# Tuning a nanobody against a polymerase beta nucleotidyltransferase domain

The target was a polymerase beta nucleotidyltransferase domain-containing protein from Halobacteriales.

Target sequence: MRELAGTTVPGLGVEAIVRILEDAPVTLGVLYGSHARGEATARSDIDLAVEFDESLSSVERTRARLGIIERLSTELETDDVDVVPLSRAPEDLLETILDDGILVLGATDDVETYRGQPPVVSDRRDQLDAFDDVLDELERIV

Starting nanobody, numbered sequentially along the chain: QVQLVESGGGLVQAGGSLRLSCAASGSISSSAIVGWYRQAPGKQRELVAAIGDYYDIDYADSVKGRFTLSRDNAKNTVYLQMNSLKPEDTAVYYCNVVDRRRYWGQGTQVTVSS

Backbone model:
Amino acid sequence: MRELAGTTVPGLGVEAIVRILEDAPVTLGVLYGSHARGEATARSDIDLAVEFDESLSSVERTRARLGIIERLSTELETDDVDVVPLSRAPEDLLETILDDGILVLGATDDVETYRGQPPVVSDRRDQLDAFDDVLDELERIV
Amino acid sequence: QVQLVESGGGLVQAGGSLRLSCAASGSISSSAIVGWYRQAPGKQRELVAAIGDYYDIDYADSVKGRFTLSRDNAKNTVYLQMNSLKPEDTAVYYCNVVDRRRYWGQGTQVTVSS
């Protein structure tokens, strides 16, 4: 993963991205995808991965994520913006982010703590699946 | 590519109910945010309700307890059940999906008469 200082991202308003993330409740921000690889075209998505402040509830994270996307869309004049939480990134995507990404907010060492770790906490779908197993057991008792 | 088709808008008396539907064509990822915005004449578009990627639901304060957002993944459809409707709820309601980009429906009018 590269740091923004000494890195060129042609045709992308990186300064606006940095400003927007600095104003948001995030602690890490990484640009990835075609813009980070220097392969972007005029139609390329702007792909960001972020870590939200630990104090945010899940509802607050959703609101913050929508807020970041809305500001990016407005300032960069495009709807082709994607913002994903680092904690939700599948392993293959996370490896791509760590290998090819450009750090735009935070510290490289903090992002590297994600490398090679399986999800420590099950996503919401896994938690719901475990709850469904309990319900299935109760239904058999009826 | 995702296309969104809203339905269920209309005219209703205050205290009444409506159910809005948004059918999505195409694939929507598990990290998508899906929901509804509304825009009243002369006002800015505002978030009404959204289901986040943790299946949390965020409601605007003005609709909490009256509106219920739900999702049927098998039908690729999002619903907004609107109860105890007030004239202040009069607006064009837009389905919204955020999945690699922002997608909007064309909107459906909801009019609540006194």
């Amino acid at each position: 993963m590269r740091e923004l200082a000494g890195t060129t991202v042609p045709g992308l308003g990186v300064e606006a991205i940095v400003r927007i993330l600095e104003d948001a409740p995030v602690t890490l921000g990484v640009l990835y995808g075609s813009h980070a690889r220097g392969e972007a075209t005029a139609r390329s998505d702007i792909d960001l991965a972020v870590e939200f402040d630990e104090s945010l509830s899940s509802v607050e994270r959703t609101r913050a994520r929508l807020g970041i996307i809305e500001r990016l869309s407005t300032e960069l004049e495009t709807d082709d913006v994607d913002v994903v939480p680092l904690s939700r990134a599948p392993e293959d995507l996370l490896e791509t982010i760590l290998d090819d990404g450009i750090l735009v907010l935070g510290a490289t060492d903090d992002v590297e703590t994600y490398r090679g770790q399986p999800p420590v906490v099950s996503d919401r779908r896994d938690q719901l699946d475990a709850f469904d197993d309990v319900l299935d057991e109760l239904e058999r008792i009826v | 590519q995702v296309q969104l088709v809203e339905s269920g808008g209309g005219l209703v008396q205050a205290g009444g109910s409506l159910r809005l539907s948004c059918a999505a064509s195409g694939s929507i990822s598990s990290s998508a945010i899906v929901g509804w915005y509304r825009q009243a004449p002369g006002k800015q578009r505002e978030l009404v309700a959204a289901i986040g990627d943790y299946y949390d639901i965020d409601y605007a304060d003005s609709v909490k307890g009256r509106f219920t957002l739900s999702r049927d993944n098998a039908k690729n459809t999002v619903y907004l059940q609107m109860n105890s409707l007030k004239p202040e709820d009069t607006a064009v309601y837009y389905c919204n999906v955020v999945d690699r980009r922002r997608y909007w429906g064309q909107g459906t009018q909801v009019t609540v008469s006194s």

Every structure and outcome here came from computer prediction, and none was measured at the bench.

## CDR1, CDR2 and the target's central helix

Round 1 tried G52P in the nanobody's CDR2, where glycine only grazed target T62. The variant was predicted to bind much more weakly than the starting design, and no reliable pose emerged. Proline restricts the backbone, so it may have distorted the loop carrying the binder's D53, Y54 and D56.

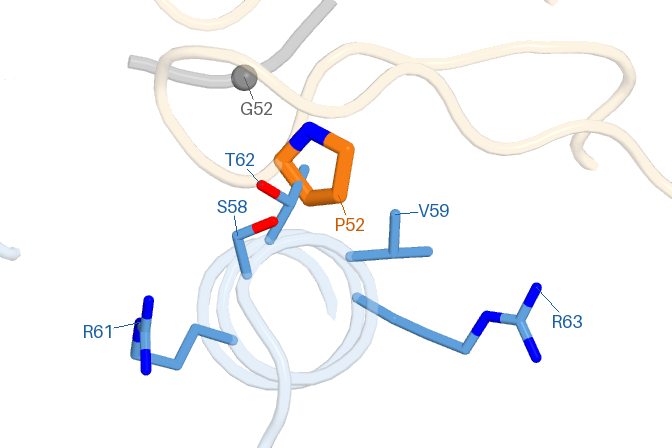
G52P overlaid on the earlier pose, with the old residue gray, the new one orange, and target residues including R61, T62 and R63 blue. Only one of the repeated predictions is pictured each time, with dashes for its possible hydrogen bonds; a bond that most other predictions lack is treated as absent in the text.

In CDR1, I33 rested against T62, R65 and L66 on a target helix, and round 2 made it I33S. This was expected to hurt badly, and the complex became uncertain. A small, polar serine probably could not cover the greasy patch offered by L66 and the stem of R65.

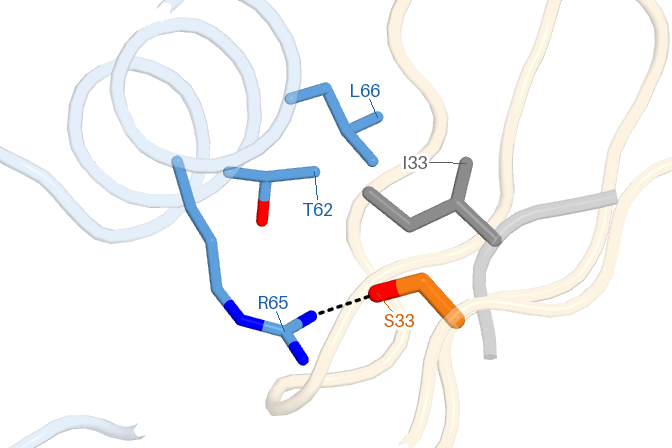
I33S with target T62, R65 and L66.

Round 3 brought S30V, at a CDR1 serine that brushed target R88. Predicted binding stayed about the same, so the mutation was not kept. The pose shifted and valine just reached target D133, suggesting a peripheral position where neither residue contributed much.

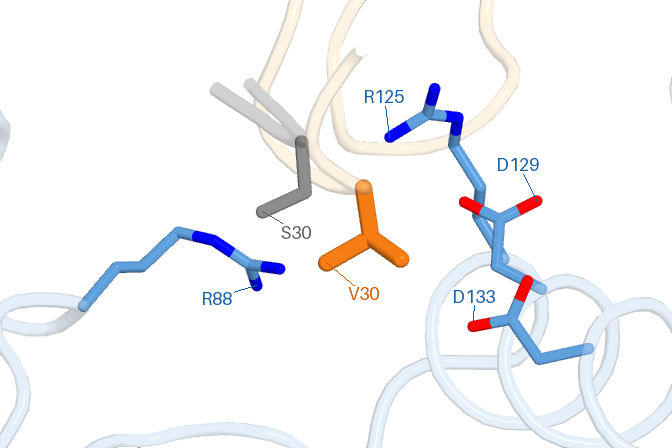
S30V with target R88, R125, D129 and D133.

D56Y, in round 4, replaced a CDR2 aspartate that lay against target S58 and V59 and hydrogen-bonded to T62. Far weaker binding was predicted, with no dependable arrangement of the two proteins. The bulky ring likely fitted poorly where a short side chain had reached the threonine's hydroxyl.

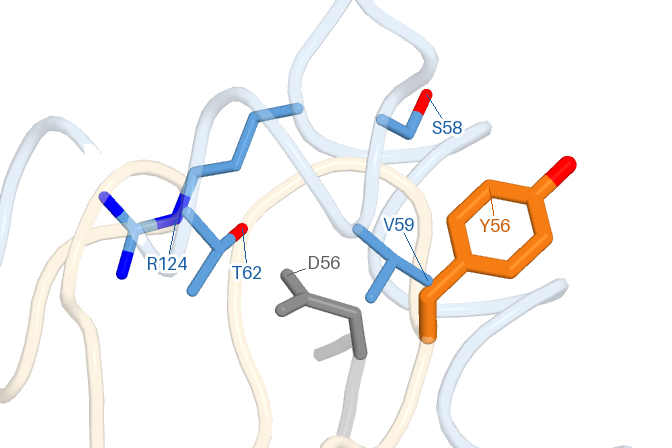
D56Y with target S58, V59, T62 and R124.

Round 5 tested Y59K, at a CDR2 tyrosine with no consistent target contact. The change was expected to hurt, and the nanobody's placement became unclear. The contacts did not explain why.

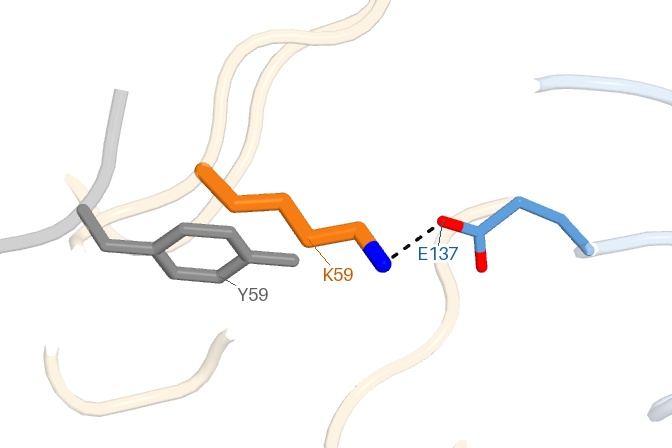
Y59K with target E137.

## Charged patches and neighboring positions

In CDR3, R101 leaned on target D79 and formed a salt bridge with D80. Round 6 substituted phenylalanine, R101F. The variant was predicted to bind more weakly and had no convincing pose. An uncharged ring was probably a poor partner for this acidic loop.

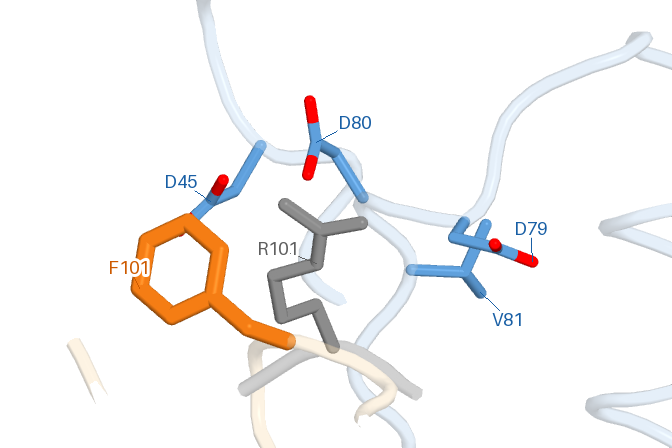
R101F overlaid on the earlier pose, near target D45, D79, D80 and V81.

The charges ran the other way at CDR2's D53, which formed salt bridges with target R65 and R88. Round 7's D53W was expected to hurt severely. No trustworthy pose remained, plausibly because tryptophan removed the negative charge and crowded the two arginines.

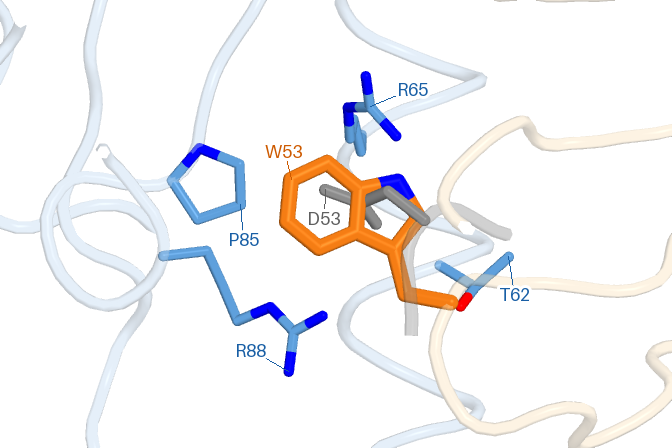
D53W with target T62, R65, P85 and R88.

Round 8 returned to the arginine beside target D79 and D80 with R101D. The prediction was for weaker binding, with the pose unresolved. Aspartate would likely be repelled here, although the neutral phenylalanine had also fared poorly, pointing to the lost arginine as the shared problem.

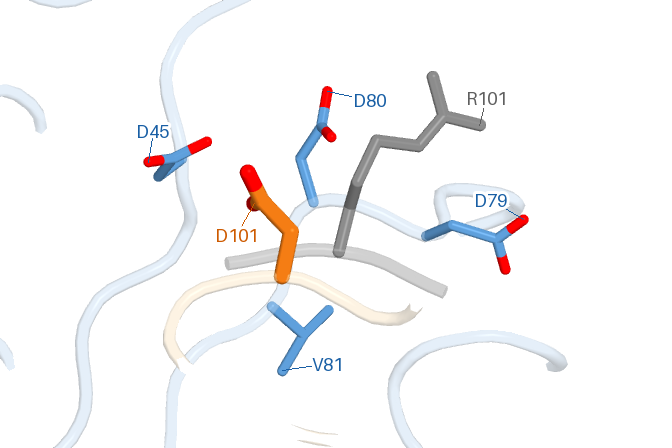
R101D with target D45, D79, D80 and V81.

With I33R, round 9 put a long, charged side chain where isoleucine met target T62, R65 and L66. This variant was predicted to bind far more weakly and found no clear placement. Like serine, arginine probably suited the nonpolar patch poorly, and it may also have repelled R65.

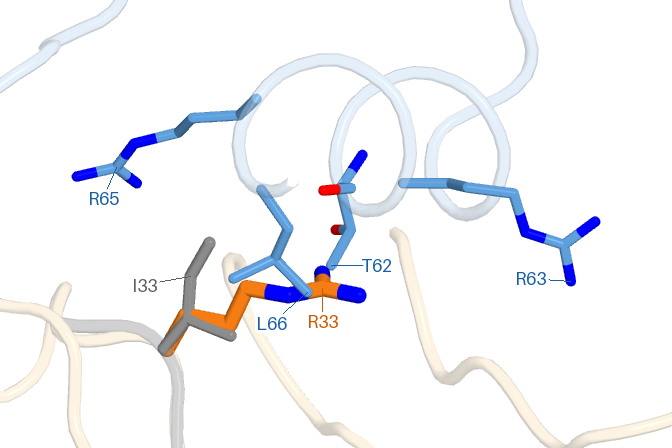
I33R overlaid on the earlier pose, near target T62, R63, R65 and L66.

Round 10 tried D53Y at the aspartate paired with target R65 and R88. A large loss of binding was predicted, and the complex was poorly defined. Both aromatic replacements added bulk and removed charge, so the two effects could not be separated.

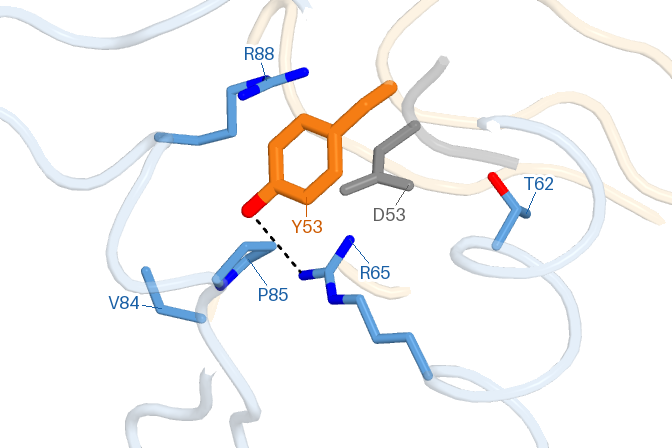
D53Y with target T62, R65, V84, P85 and R88.

A32S, in round 11, added a hydroxyl to a CDR1 alanine that had no lasting contact with the target. It was expected to make little difference and was left behind. The pose moved, but serine found no regular partner either.

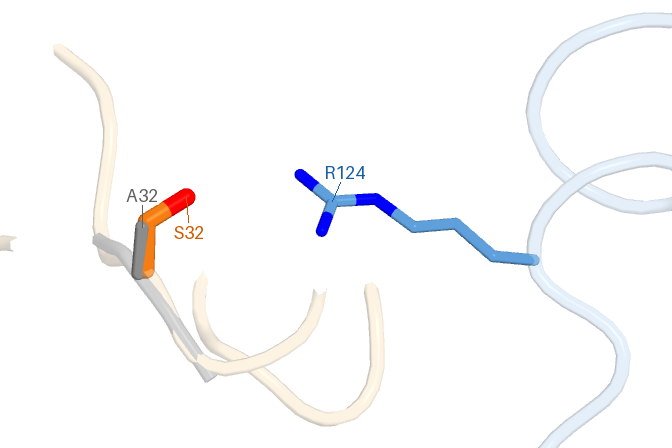
A32S near target R124, with the old binder overlaid on the new pose.

CDR2's D58 touched target V59 and formed a salt bridge with R63. Round 12 lengthened it by one carbon with D58E. Weaker binding was predicted, and the pose was uncertain. Since the charge was unchanged, the longer side chain may have been awkward to accommodate.

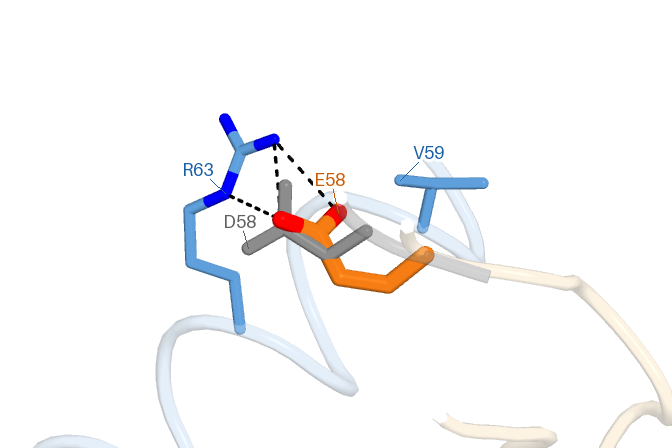
D58E with target V59 and R63.

## The helix face and the strand beside it

Round 13 applied I33L to the starting design, again changing the isoleucine against target T62, R65 and L66. The variant was predicted to bind much more tightly and became the best design so far. Leucine kept the packing on R65 and L66 but no longer touched T62, while the binder's R101 gained packing against target D80. Leucine is as hydrophobic as isoleucine but branches farther from the backbone, which perhaps let the surfaces settle together better.

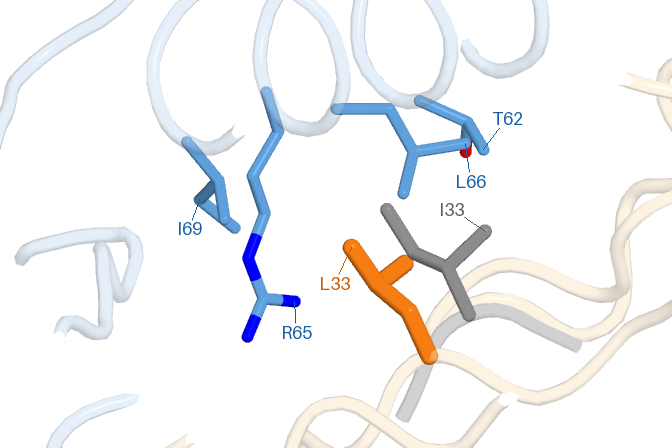
I33L with target T62, R65, L66 and I69.

On that background, round 14 introduced R100G in CDR3, where the arginine's backbone hydrogen-bonded to D82 on a target strand. The mutation was expected to help, and it joined I33L in the best design so far. The hydrogen bond survived, the pose shifted, and the binder's R101 picked up packing on target D79. Because the bond needed no side chain, glycine's flexibility may have let the loop sit more comfortably.

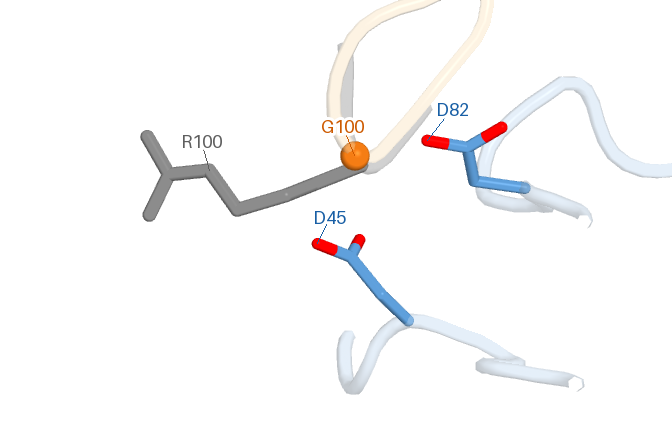
R100G with target D45 and D82.

Round 15 removed a hydroxyl with Y55F, at a CDR2 tyrosine that only skimmed target D126 and A130. Binding was predicted to be essentially unchanged, and tyrosine stayed. In the shifted pose phenylalanine made no persistent contact, suggesting that the hydroxyl had mattered little.

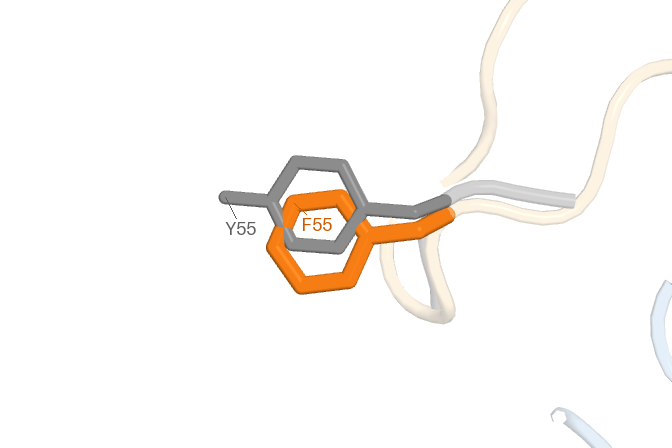
Y55F with the old binder overlaid on the new pose and no target residue near enough to draw.

The backbone of CDR1's S31 hydrogen-bonded to target R65, and round 16 made it S31I. Predicted to bind more tightly, this variant became the best design so far, retaining both earlier mutations. Isoleucine preserved the hydrogen bond and added packing against target V84 and R88. It likely covered nonpolar surface that serine had been too small to reach.

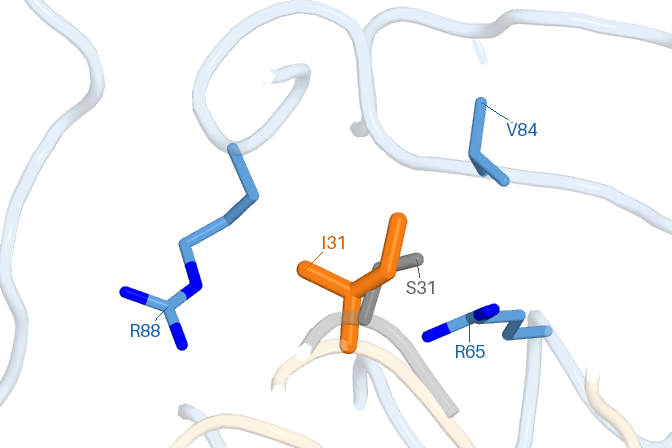
S31I with target R65, V84 and R88.

Round 17 tried D58A, trimming the aspartate that packed against target V59 and R63 and formed a salt bridge with the latter. It was expected neither to help nor to hurt appreciably, and was not adopted.

Alanine still touched R63, but the salt bridge and V59 contact disappeared, as did the packing and hydrogen bond between binder Y37 and target E70. In exchange, the backbone of binder Y59 hydrogen-bonded to R63, binder R102 formed a salt bridge with E70, and binder K64 no longer sat near the like-charged R63. These changes may have balanced out. The aspartate's salt bridge thus seemed dispensable, consistent with length having been glutamate's problem.

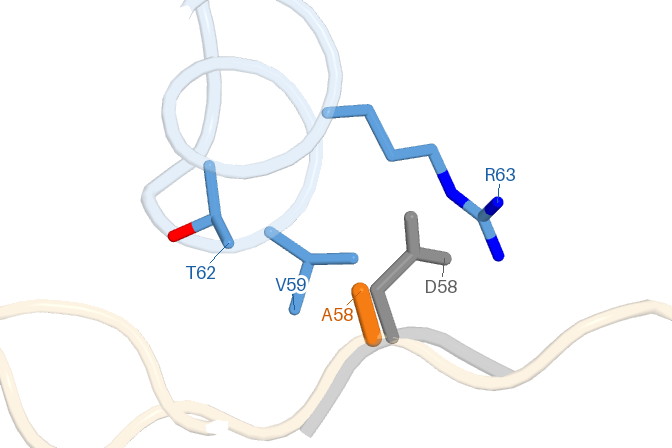
D58A with target V59, T62 and R63.

## The assembled interface

The best design overall carried S31I, I33L and R100G. It was predicted to bind much more tightly than the starting nanobody, with a confidently modelled interface.

Final sequence: QVQLVESGGGLVQAGGSLRLSCAASGSISSIALVGWYRQAPGKQRELVAAIGDYYDIDYADSVKGRFTLSRDNAKNTVYLQMNSLKPEDTAVYYCNVVDGRRYWGQGTQVTVSS

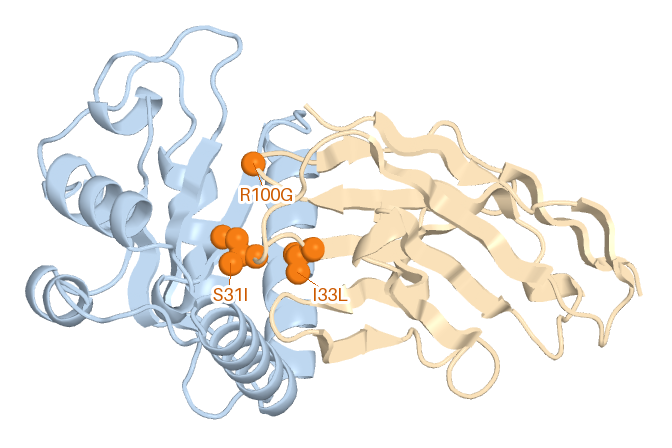
The final complex, with the target pale blue, the nanobody pale orange and the mutated side chains as orange spheres.

## What this target wants

The predictions favored hydrophobic side chains of the right shape in CDR1. Leucine at binder position 33, against target R65 and L66, gave the largest gain, and isoleucine at 31 added contact with V84 and R88. In CDR3, glycine was preferred to arginine at 100, where the backbone made the bond to target D82.

Around these, the predictions favored keeping the binder's short acidic residues, D53 among target R61, R65 and R88, and D56 beside T62. They also favored a positive R101 facing target D79 and D80. Binder Y54, V98 and R102 made further contacts, as did framework residues Y37, L47 and W104, but none was varied.

The changes to avoid, by these predictions, were serine or arginine at binder position 33, aromatic rings at 53 or 56, proline at 52, lysine at 59, and phenylalanine or aspartate at 101. Position 58 tolerated a shorter side chain but not the longer glutamate, while the substitutions tried at 30, 32 and 55 made little predicted difference.